# Side-chain changes in a minibinder against a putative pre-16S rRNA nuclease

The starting design is a 65-residue minibinder whose two helices, joined by a loop, lie against a putative pre-16S rRNA nuclease from Actinomycetota. All structures and binding effects described here are computed, and none has been measured.

Target sequence: MTRALGVDLGSKRIGLAVSDRSGTIASPLSVLARSKSRRHDLAEIARIARDEEAEVIVVGLPLSMNGEHGAAAKAAVKEADRLATVVDVPVEMHDERLTTVTADRSMIEADMRAPERRKVVDKVAAAIMLQAWLDSRRARGAS

Starting binder sequence: SREEEIERLKELIKKLAKQIKYLTKLAKKEPKGSKIRKLLEALIRIYEKKMKEYEREIKELEKSQ

The two are predicted to dock like this:
């Protein structure tokens, strides 16, 4: 069973979610505002992963519906690769198309004016992504 | 042990119920049909499905006592 940290790499904010110790339930954790330094942002993710005692970090991969790697997906892969150099646990990518419910976060962010609501969106999206990863892993382990 | 697994599942159910109550309060602050409300309701549905699964698992474990 694996304690996991879910990371949703947004352009303005990074949404975080965490699993319980058994790797069964994903819960929204927090949101990091992007700084001017990608190195600083990755260091903050690494610190949180250590504090939460994560055994794996799962990064959402924003693919288009036809599976193409657009600019956002390529940027996420590059950032996940950099994150892997500063943490001591595996970093895995999870295809966000595999969730059964997808919110258009651009539309949600444009519709929201309150910072508190934006934080709710980001960390809930991270939790949904992480939960899909946990469920997929459990299904493979159960068979 | 079986008793320990039942208690673990009960604690998970309690945690999920608390999170569902919180998320429901947030969802009700949003207009019906809004994208943020739909997102919150999606996580609520995920948690509700898990609670039903855990309740079933507890019954299976109690039946084998």
């Amino acid at each position: 069973m694996t304690r996991a940290l879910g990371v949703d790499l947004g352009s303005k904010r990074i949404g975080l979610a965490v699993s319980d110790r058994s790797g069964t339930i994903a819960s929204p954790l927090s949101v990091l505002a992007r700084s001017k330094s990608r190195r600083h942002d990755l260091a903050e993710i690494a610190r949180i992963a250590r504090d939460e005692e994560a055994e794996v970090i799962v990064v959402g991969l924003p693919l288009s519906m036809n599976g193409e790697h657009g600019a956002a997906a390529k940027a996420a892969v590059k950032e996940a690769d950099r994150l892997a150099t500063v943490v001591d646990v595996p970093v895995e990518m999870h295809d966000e198309r595999l969730t059964t419910v997808t919110a258009d976060r651009s539309m949600i962010e444009a519709d929201m004016r309150a910072p508190e609501r934006r934080k709710v969106v980001d960390k809930v999206a991270a939790a949904i992504m992480l939960q899909a990863w946990l469920d997929s892993r459990r299904a493979r382990g159960a068979s | 042990s079986r008793e320990e697994e039942i208690e673990r599942l009960k604690e998970l159910i309690k945690k999920l119920a608390k999170q569902i109550k919180y998320l429901t309060k947030l969802a009700k602050k949003e207009p019906k049909g809004s994208k943020i409300r739909k997102l919150l309701e999606a996580l609520i549905r995920i948690y509700e499905k898990k609670m039903k699964e855990y309740e079933r698992e507890i019954k299976e474990l109690e039946k084998s006592q």

The binder's second helix makes most of the contacts, laying Ile36, Leu39, Leu43 and Ile46 along a hydrophobic target surface that includes Val121, Val124 and Ile128. From the first helix, Leu12 and Leu16 meet target Ile25. Binder Glu30 and Lys50 form salt bridges with target Arg117 and Asp135, respectively. Each candidate is built on and compared with the baseline, the best design up to that point.

## 1. R8K/L39Q

The first candidate carries R8K/L39Q. Binder Arg8, in the first helix, grazes target Ser22 and Thr24, while Leu39, in the second, rests on target Val121 and Val124. The predicted outcome for binding is a decline, and the baseline stands.

Lys8 makes no lasting contact, and Gln39 still meets both valines. A polar amide probably suits that hydrophobic surface less well than leucine, although the two changes cannot be separated.

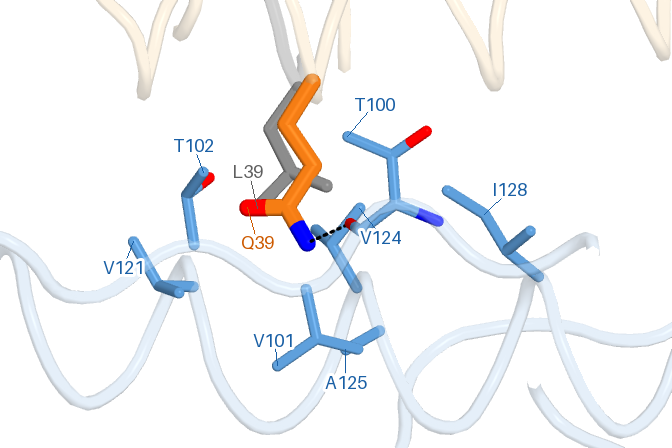
L39Q is shown with target Val121, Val124 and Ile128, with the old side chain in gray, the new one in orange and target residues in blue. In every panel, a dashed line is a polar contact in that particular model; the text counts only contacts that most of the models share.

## 2. L16F

Binder Leu16, in the first helix, lies against Ile25 in a target loop. L16F is expected to weaken the complex and is not kept.

Phe16 reaches target Thr24 as well as Ile25, but binder Lys50 loses its contact with target Gln131. The larger ring may shift the way the binder sits, offsetting a local gain.

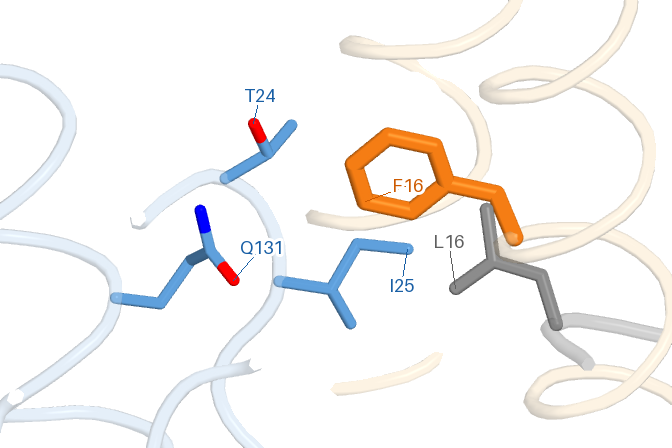
L16F is shown with target Thr24, Ile25 and Gln131.

## 3. K35V/A42V/L43V

These changes all fall in the binder's second helix. Lys35 lies against target Met107 and Ile108, Ala42 has no consistent partner, and Leu43 sits among target Pro28, Val124 and Ile128. For this binder, K35V/A42V/L43V is predicted to hinder binding severely, so the baseline stays.

No reliable bound arrangement emerges. Valine is shorter than lysine or leucine and, being β-branched, is less favorable in a helix, so both lost packing and a less stable helix are plausible causes.

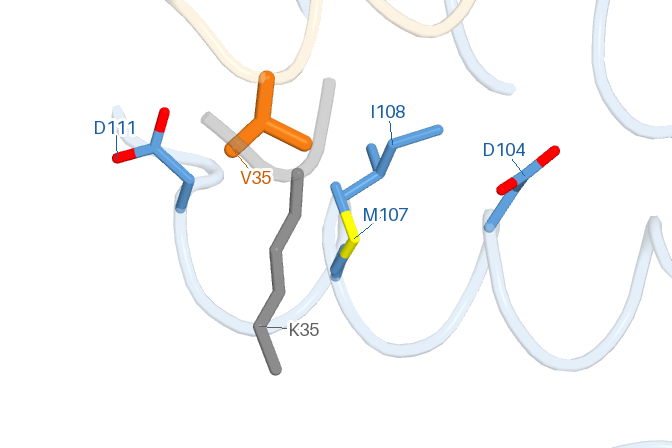
K35V is shown with target Asp104, Met107, Ile108 and Asp111.

## 4. I46L

The change I46L is made in the binder's second helix, where Ile46 contacts target Ile128. The computed outcome is a decline in binding, and isoleucine stays.

Leu46 meets target Gln131 instead of Ile128. The two side chains are the same size but branch differently, which suggests that the shape of isoleucine is what holds this hydrophobic contact.

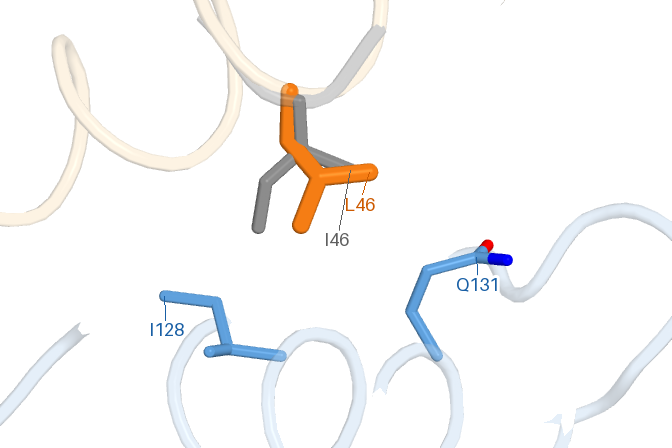
I46L is shown with target Ile128 and Gln131.

## 5. E7Q

Binder Glu7, early in the first helix, has no persistent contact with the target. E7Q is expected to leave the complex essentially unchanged and is not adopted.

Gln7 likewise stays clear of the target, so the charge here appears to matter little.

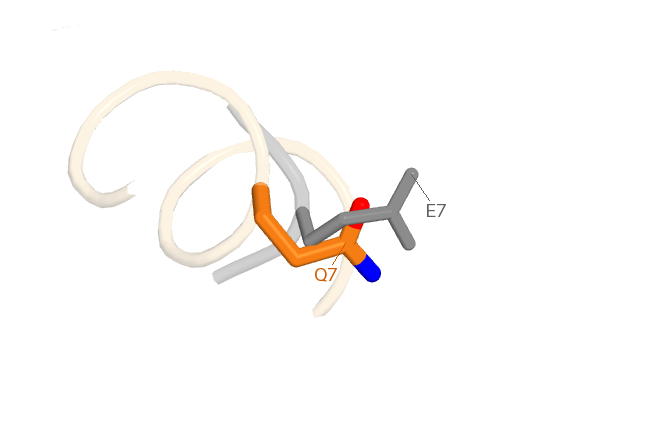
E7Q is shown, with no target residue near enough to be drawn.

## 6. L40V

Binder Leu40, in the second helix, only brushes target Val120 and Val124. In the prediction, L40V helps binding, and this candidate becomes the baseline.

Val40 brushes the same residues, so the contacts do not explain the gain. A smaller side chain might let the neighboring residues settle more closely against the target.

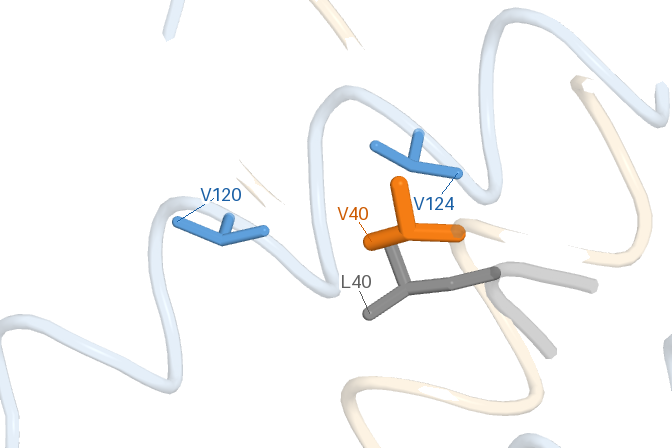
L40V is shown with target Val120 and Val124.

## 7. L12E/I46A

The next candidate carries L12E/I46A, one change in each binder helix. In the baseline, Leu12 lies against target Thr24 and Ile46 against target Ile128. The predicted outcome is a steep decline in binding, and neither change is kept.

The binder can no longer be placed on the target with confidence. Glu12 brings a negative charge to the target loop that carries Asp20, and Ala46 is probably too short to reach Ile128. Either or both could be responsible.

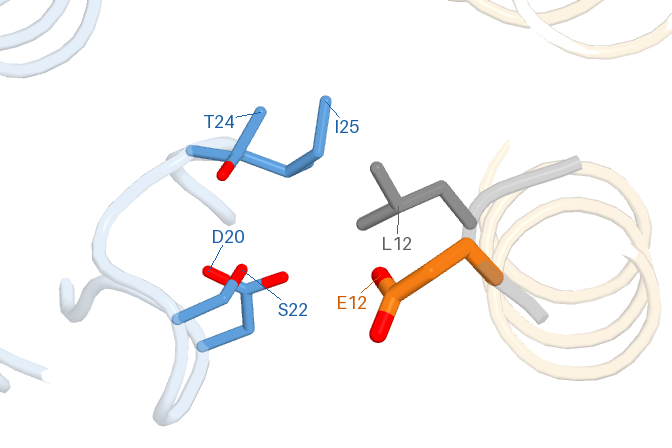
L12E is shown with target Asp20, Ser22, Thr24 and Ile25.

## 8. K15D/I46L

Binder Lys15, in the first helix, lightly touches target Asp20, and Ile46 rests on target Ile128. K15D/I46L is expected to weaken the complex, which leaves the baseline in place.

Asp15 finds no stable partner, and Leu46 again trades Ile128 for Gln131. Binder Leu39 also loses target Ile128 while picking up Val101. Since I46L was unfavorable alone, it may account for the decline; an added cost from placing an acid near Asp20 is possible but unproven.

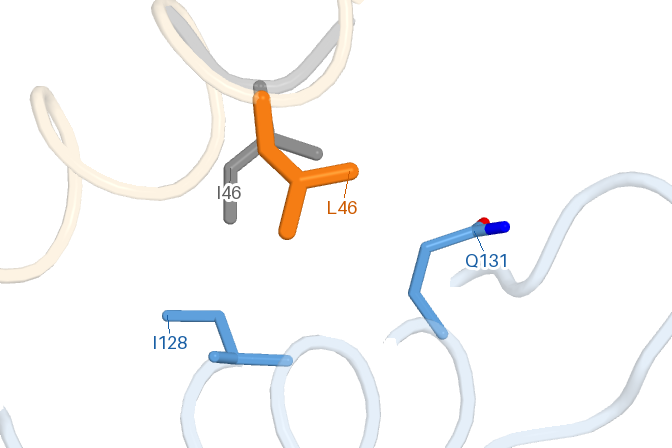
I46L is shown with target Ile128 and Gln131.

## 9. I36V

Binder Ile36, near the start of the second helix, contacts target Met112, Arg117 and Val121. I36V is predicted to be about neutral for binding, and the baseline is retained.

Val36 gives up Arg117 but keeps Met112 and Val121, which suggests that these hydrophobic partners suffice.

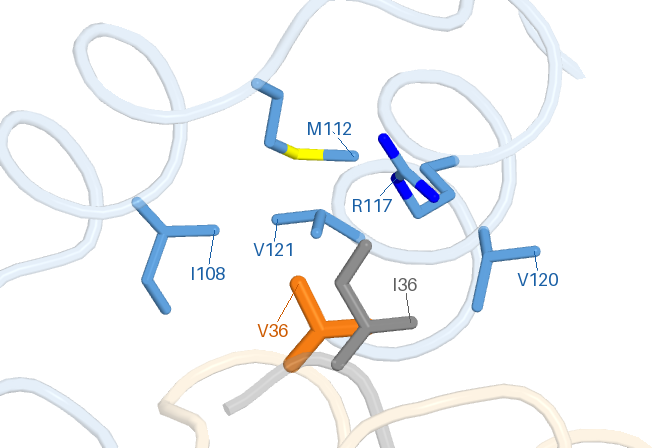
I36V is shown with target Met112, Arg117 and Val121.

## 10. L23N/A42K/Y54F

The combination L23N/A42K/Y54F spans both binder helices. Leu23 grazes target Pro28, Ala42 now lies against target Val101, and Tyr54 makes only glancing contact with target Thr24 and Ile25. The computed outcome for binding is an improvement, and all three changes enter the baseline.

Lys42 forms a salt bridge with target Asp104, hydrogen-bonds to Thr100 and the backbone of Thr99, and lies against Ile128. Phe54 settles on target Thr24, while Asn23 has no regular partner. Binder Leu43 gains target Ala127, and Ile36 loses target Met112.

Lysine seems well matched to its site, offering a hydrocarbon stem to the hydrophobic surface and a charged tip to the polar rim. Its share of the gain is not isolated, however.

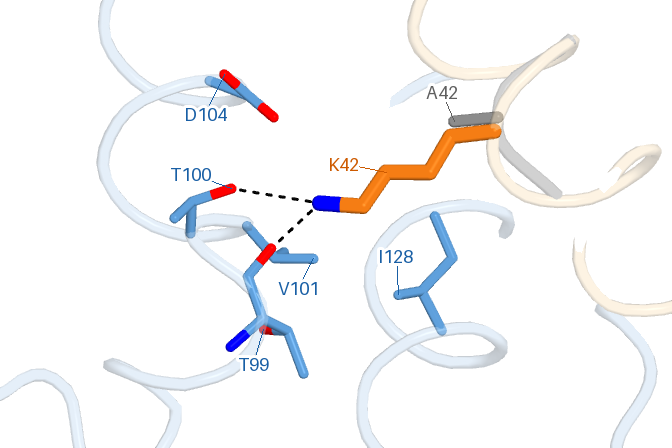
A42K is shown with target Thr99, Thr100, Asp104 and Ile128.

## 11. Y47M

Binder Tyr47, in the second helix, hydrogen-bonds to the backbone of Ala26 in a target strand. Y47M is expected to weaken the complex and is set aside.

Met47 has no hydroxyl and only skims Ala26. Other contacts rearrange: binder Arg8 gains a hydrogen bond to target Thr24, Phe54 gains target Ile25, Ile36 exchanges target Val120 and Val121 for Met112, and Leu43 loses target Ala127. The tyrosine's hydrogen bond probably helps fix the position of the whole helix.

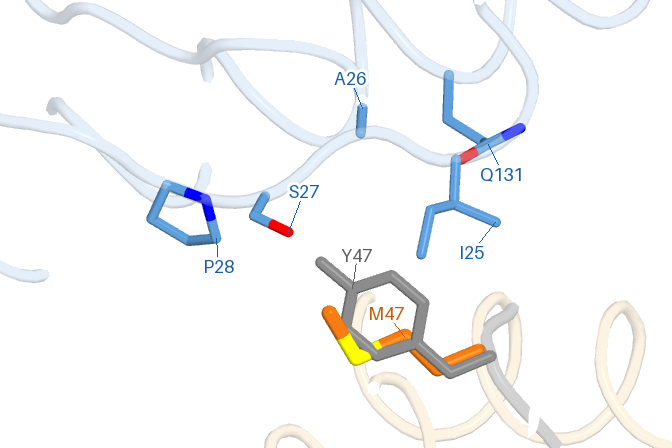
Y47M is shown with target Ile25, Ala26, Ser27 and Pro28.

## 12. L12F/L43F

Binder Leu12 contacts target Thr24 and Ile25, and Leu43 sits among target Pro28, Val124, Ala127 and Ile128. For this binder, L12F/L43F is predicted to hinder binding, and both leucines stay.

Each ring keeps the partners of the leucine it replaces, but binder Lys42 loses target Ile128 and its hydrogen bond to the Thr99 backbone. Extra bulk at position 43 may push the adjacent lysine out of place, though Phe12 could also contribute.

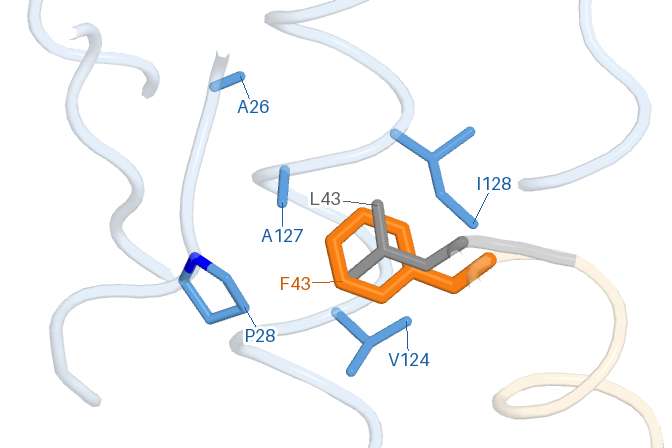
L43F is shown with target Pro28, Val124, Ala127 and Ile128.

## 13. E30R/L43N

This candidate carries E30R/L43N. Glu30, in the binder's loop, forms a salt bridge with target Arg117, and Leu43 occupies the hollow between target Pro28, Val124, Ala127 and Ile128. The predicted outcome is a large decline in binding, and the baseline is unchanged.

Arg30 still touches Arg117, but now sets positive charge against positive charge. Asn43 loses Pro28 and Ala127, and binder Lys42 loses target Ile128. Repulsion and a polar group in a hydrophobic site probably outweigh a new hydrogen bond from binder Gln19 to target Ser27.

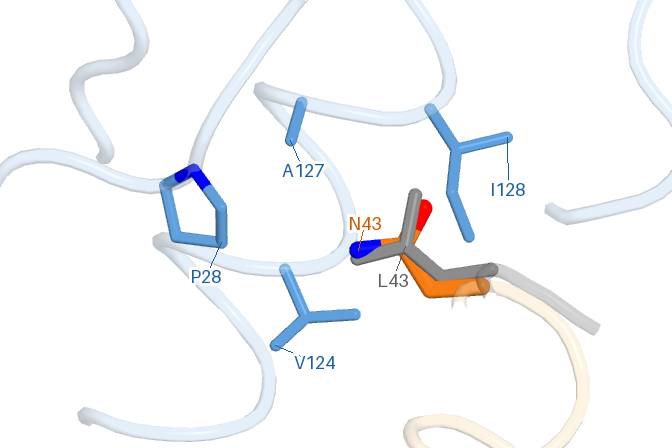
L43N is shown with target Pro28, Val124, Ala127 and Ile128.

## 14. E30D/L43F/K50R

Binder Glu30 pairs with target Arg117, Leu43 sits in its hydrophobic hollow, and Lys50 lies along target Gln131 while pairing with Asp135. E30D/L43F/K50R is expected to weaken the complex greatly and is not carried forward.

Both salt bridges survive, but Asp30 no longer packs against Arg117, nor Arg50 against Gln131. Arg50 also approaches target Arg138, and binder Lys29 nears target Arg117, although the backbone of binder Leu26 gains a hydrogen bond to that arginine. Phe43 keeps the leucine's partners, while Lys42 again loses target Ile128. Poorer packing and like-charge encounters may add up, so preserving charge does not guarantee a harmless change.

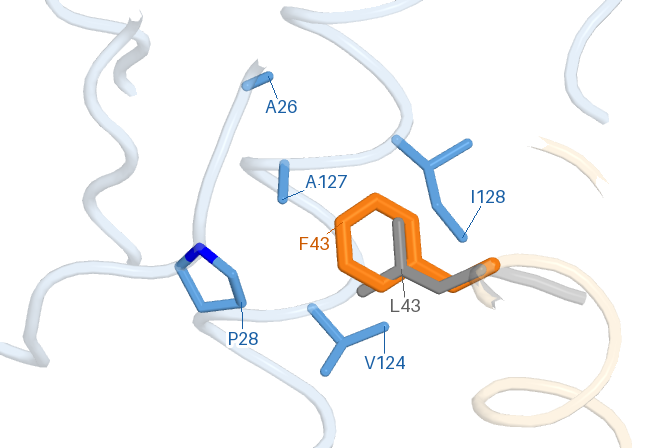
L43F is shown with target Pro28, Val124, Ala127 and Ile128.

## 15. K15L/I36V

In the present baseline, binder Lys15 lies against target Ile25, and Ile36 contacts target Arg117, Val120 and Val121. In the prediction, K15L/I36V helps binding, and the pair is adopted into the baseline.

Leu15 contacts both Asp20 and Ile25 of the target, while binder Leu12 lets go of Ile25. Val36 rests on target Met112 and Val121. I36V alone was about neutral on an earlier baseline, so Leu15 is the likelier source of the gain, perhaps because it covers Ile25 better than a flexible, charged lysine.

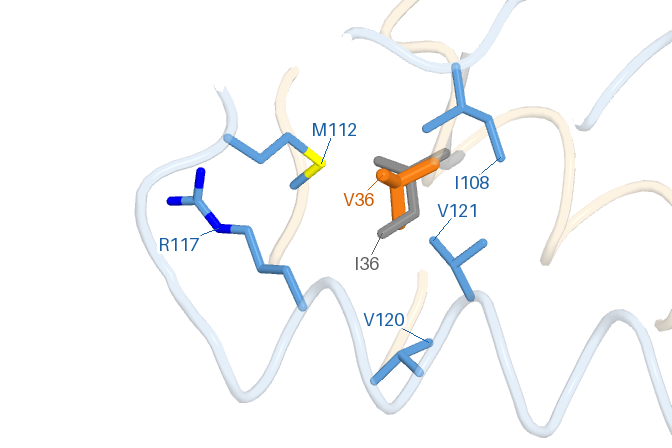
I36V is shown with target Met112, Arg117, Val120 and Val121.

## 16. V36F/L43F

The changes V36F/L43F are made in the binder's second helix, where Val36 contacts target Met112 and Val121, and Leu43 contacts target Pro28, Val124, Ala127 and Ile128. The computed outcome for binding is a decline, so the baseline holds.

Phe36 adds target Arg117 and Val120, Phe43 keeps the existing partners, and target Asp20 passes from binder Leu15 to Leu12. Binder Lys42 loses target Ile128, as it has in every candidate containing Phe43. This recurrence points to crowding at position 43, although L43F is never tested alone.

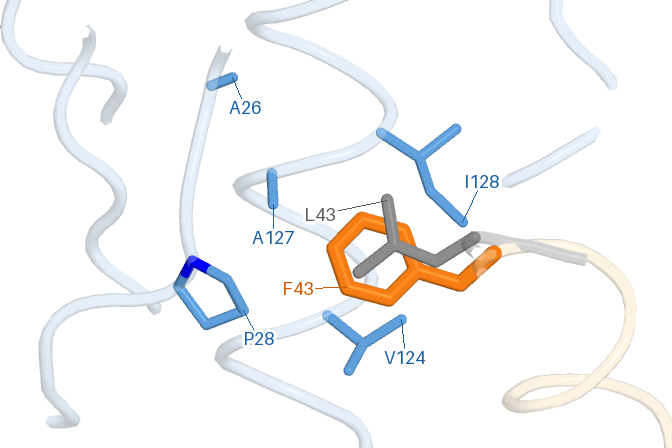
L43F is shown with target Pro28, Val124, Ala127 and Ile128.

## 17. S64M

Binder Ser64, in the C-terminal tail, has no lasting contact with the target. S64M is expected to leave the complex much as it is and is not kept.

Met64 also finds no partner, presumably because the tail lies outside the interface.

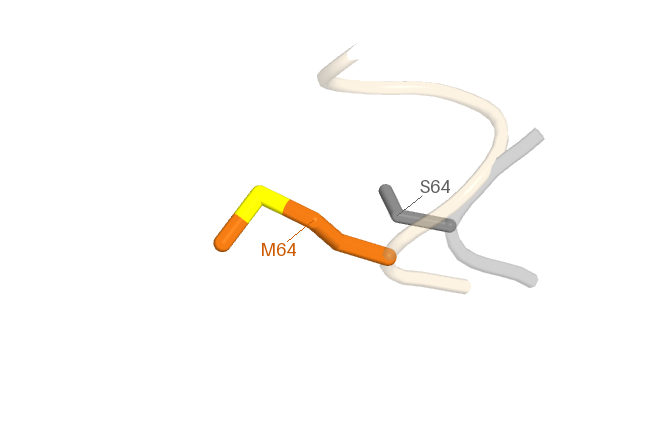
S64M is shown, with no target residue within drawing range.

## The final design

The best design is candidate 15, which differs from the start by K15L/L23N/I36V/L40V/A42K/Y54F. It is predicted to bind far better than the starting design, and its interface is modelled with confidence.

Final binder sequence: SREEEIERLKELIKLLAKQIKYNTKLAKKEPKGSKVRKLVEKLIRIYEKKMKEFEREIKELEKSQ

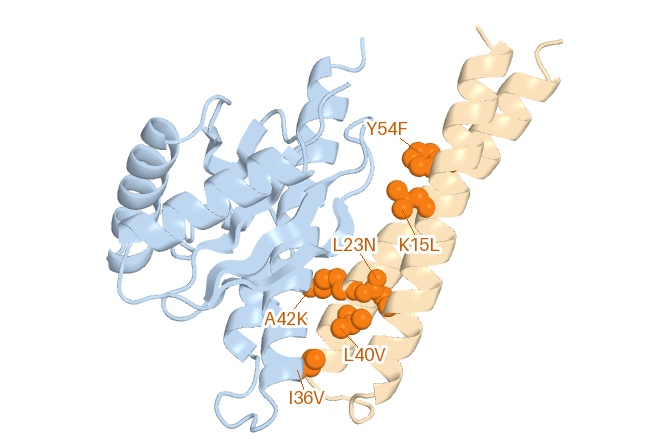
The whole final complex is shown with the target in pale blue, the binder in pale orange and the side chains that differ from the start as orange spheres.

## What the target wants from a binder

The predictions favor a closely fitted aliphatic core against target Val121, Val124 and Ile128. In the binder, this means valine or isoleucine at 36, leucine at 39 and 43, and isoleucine at 46, with valine preferred to leucine at the marginal position 40. A second, largely hydrophobic patch, made by binder Leu12, Leu15, Leu16 and Phe54, covers target Thr24 and Ile25. Beside it, binder Tyr47 supplies a hydrogen bond to the target's Ala26 backbone.

At the rim, the predictions favor long side chains that both pack and pair with an opposite charge: binder Glu30 with target Arg117, Lys42 with target Asp104, and Lys50 with target Asp135. Binder Lys35 adds packing against target Met107 and Ile108.

The changes to avoid most clearly are L16F, I46L and Y47M, each of which lowers predicted binding on its own. Combined changes also argue, less directly, against polar residues at binder positions 12, 39 and 43, shorter or bulkier residues at 43, and positive charge near target Arg117 or Arg138. The changes tried away from the interface, at positions 7 and 64, make little predicted difference.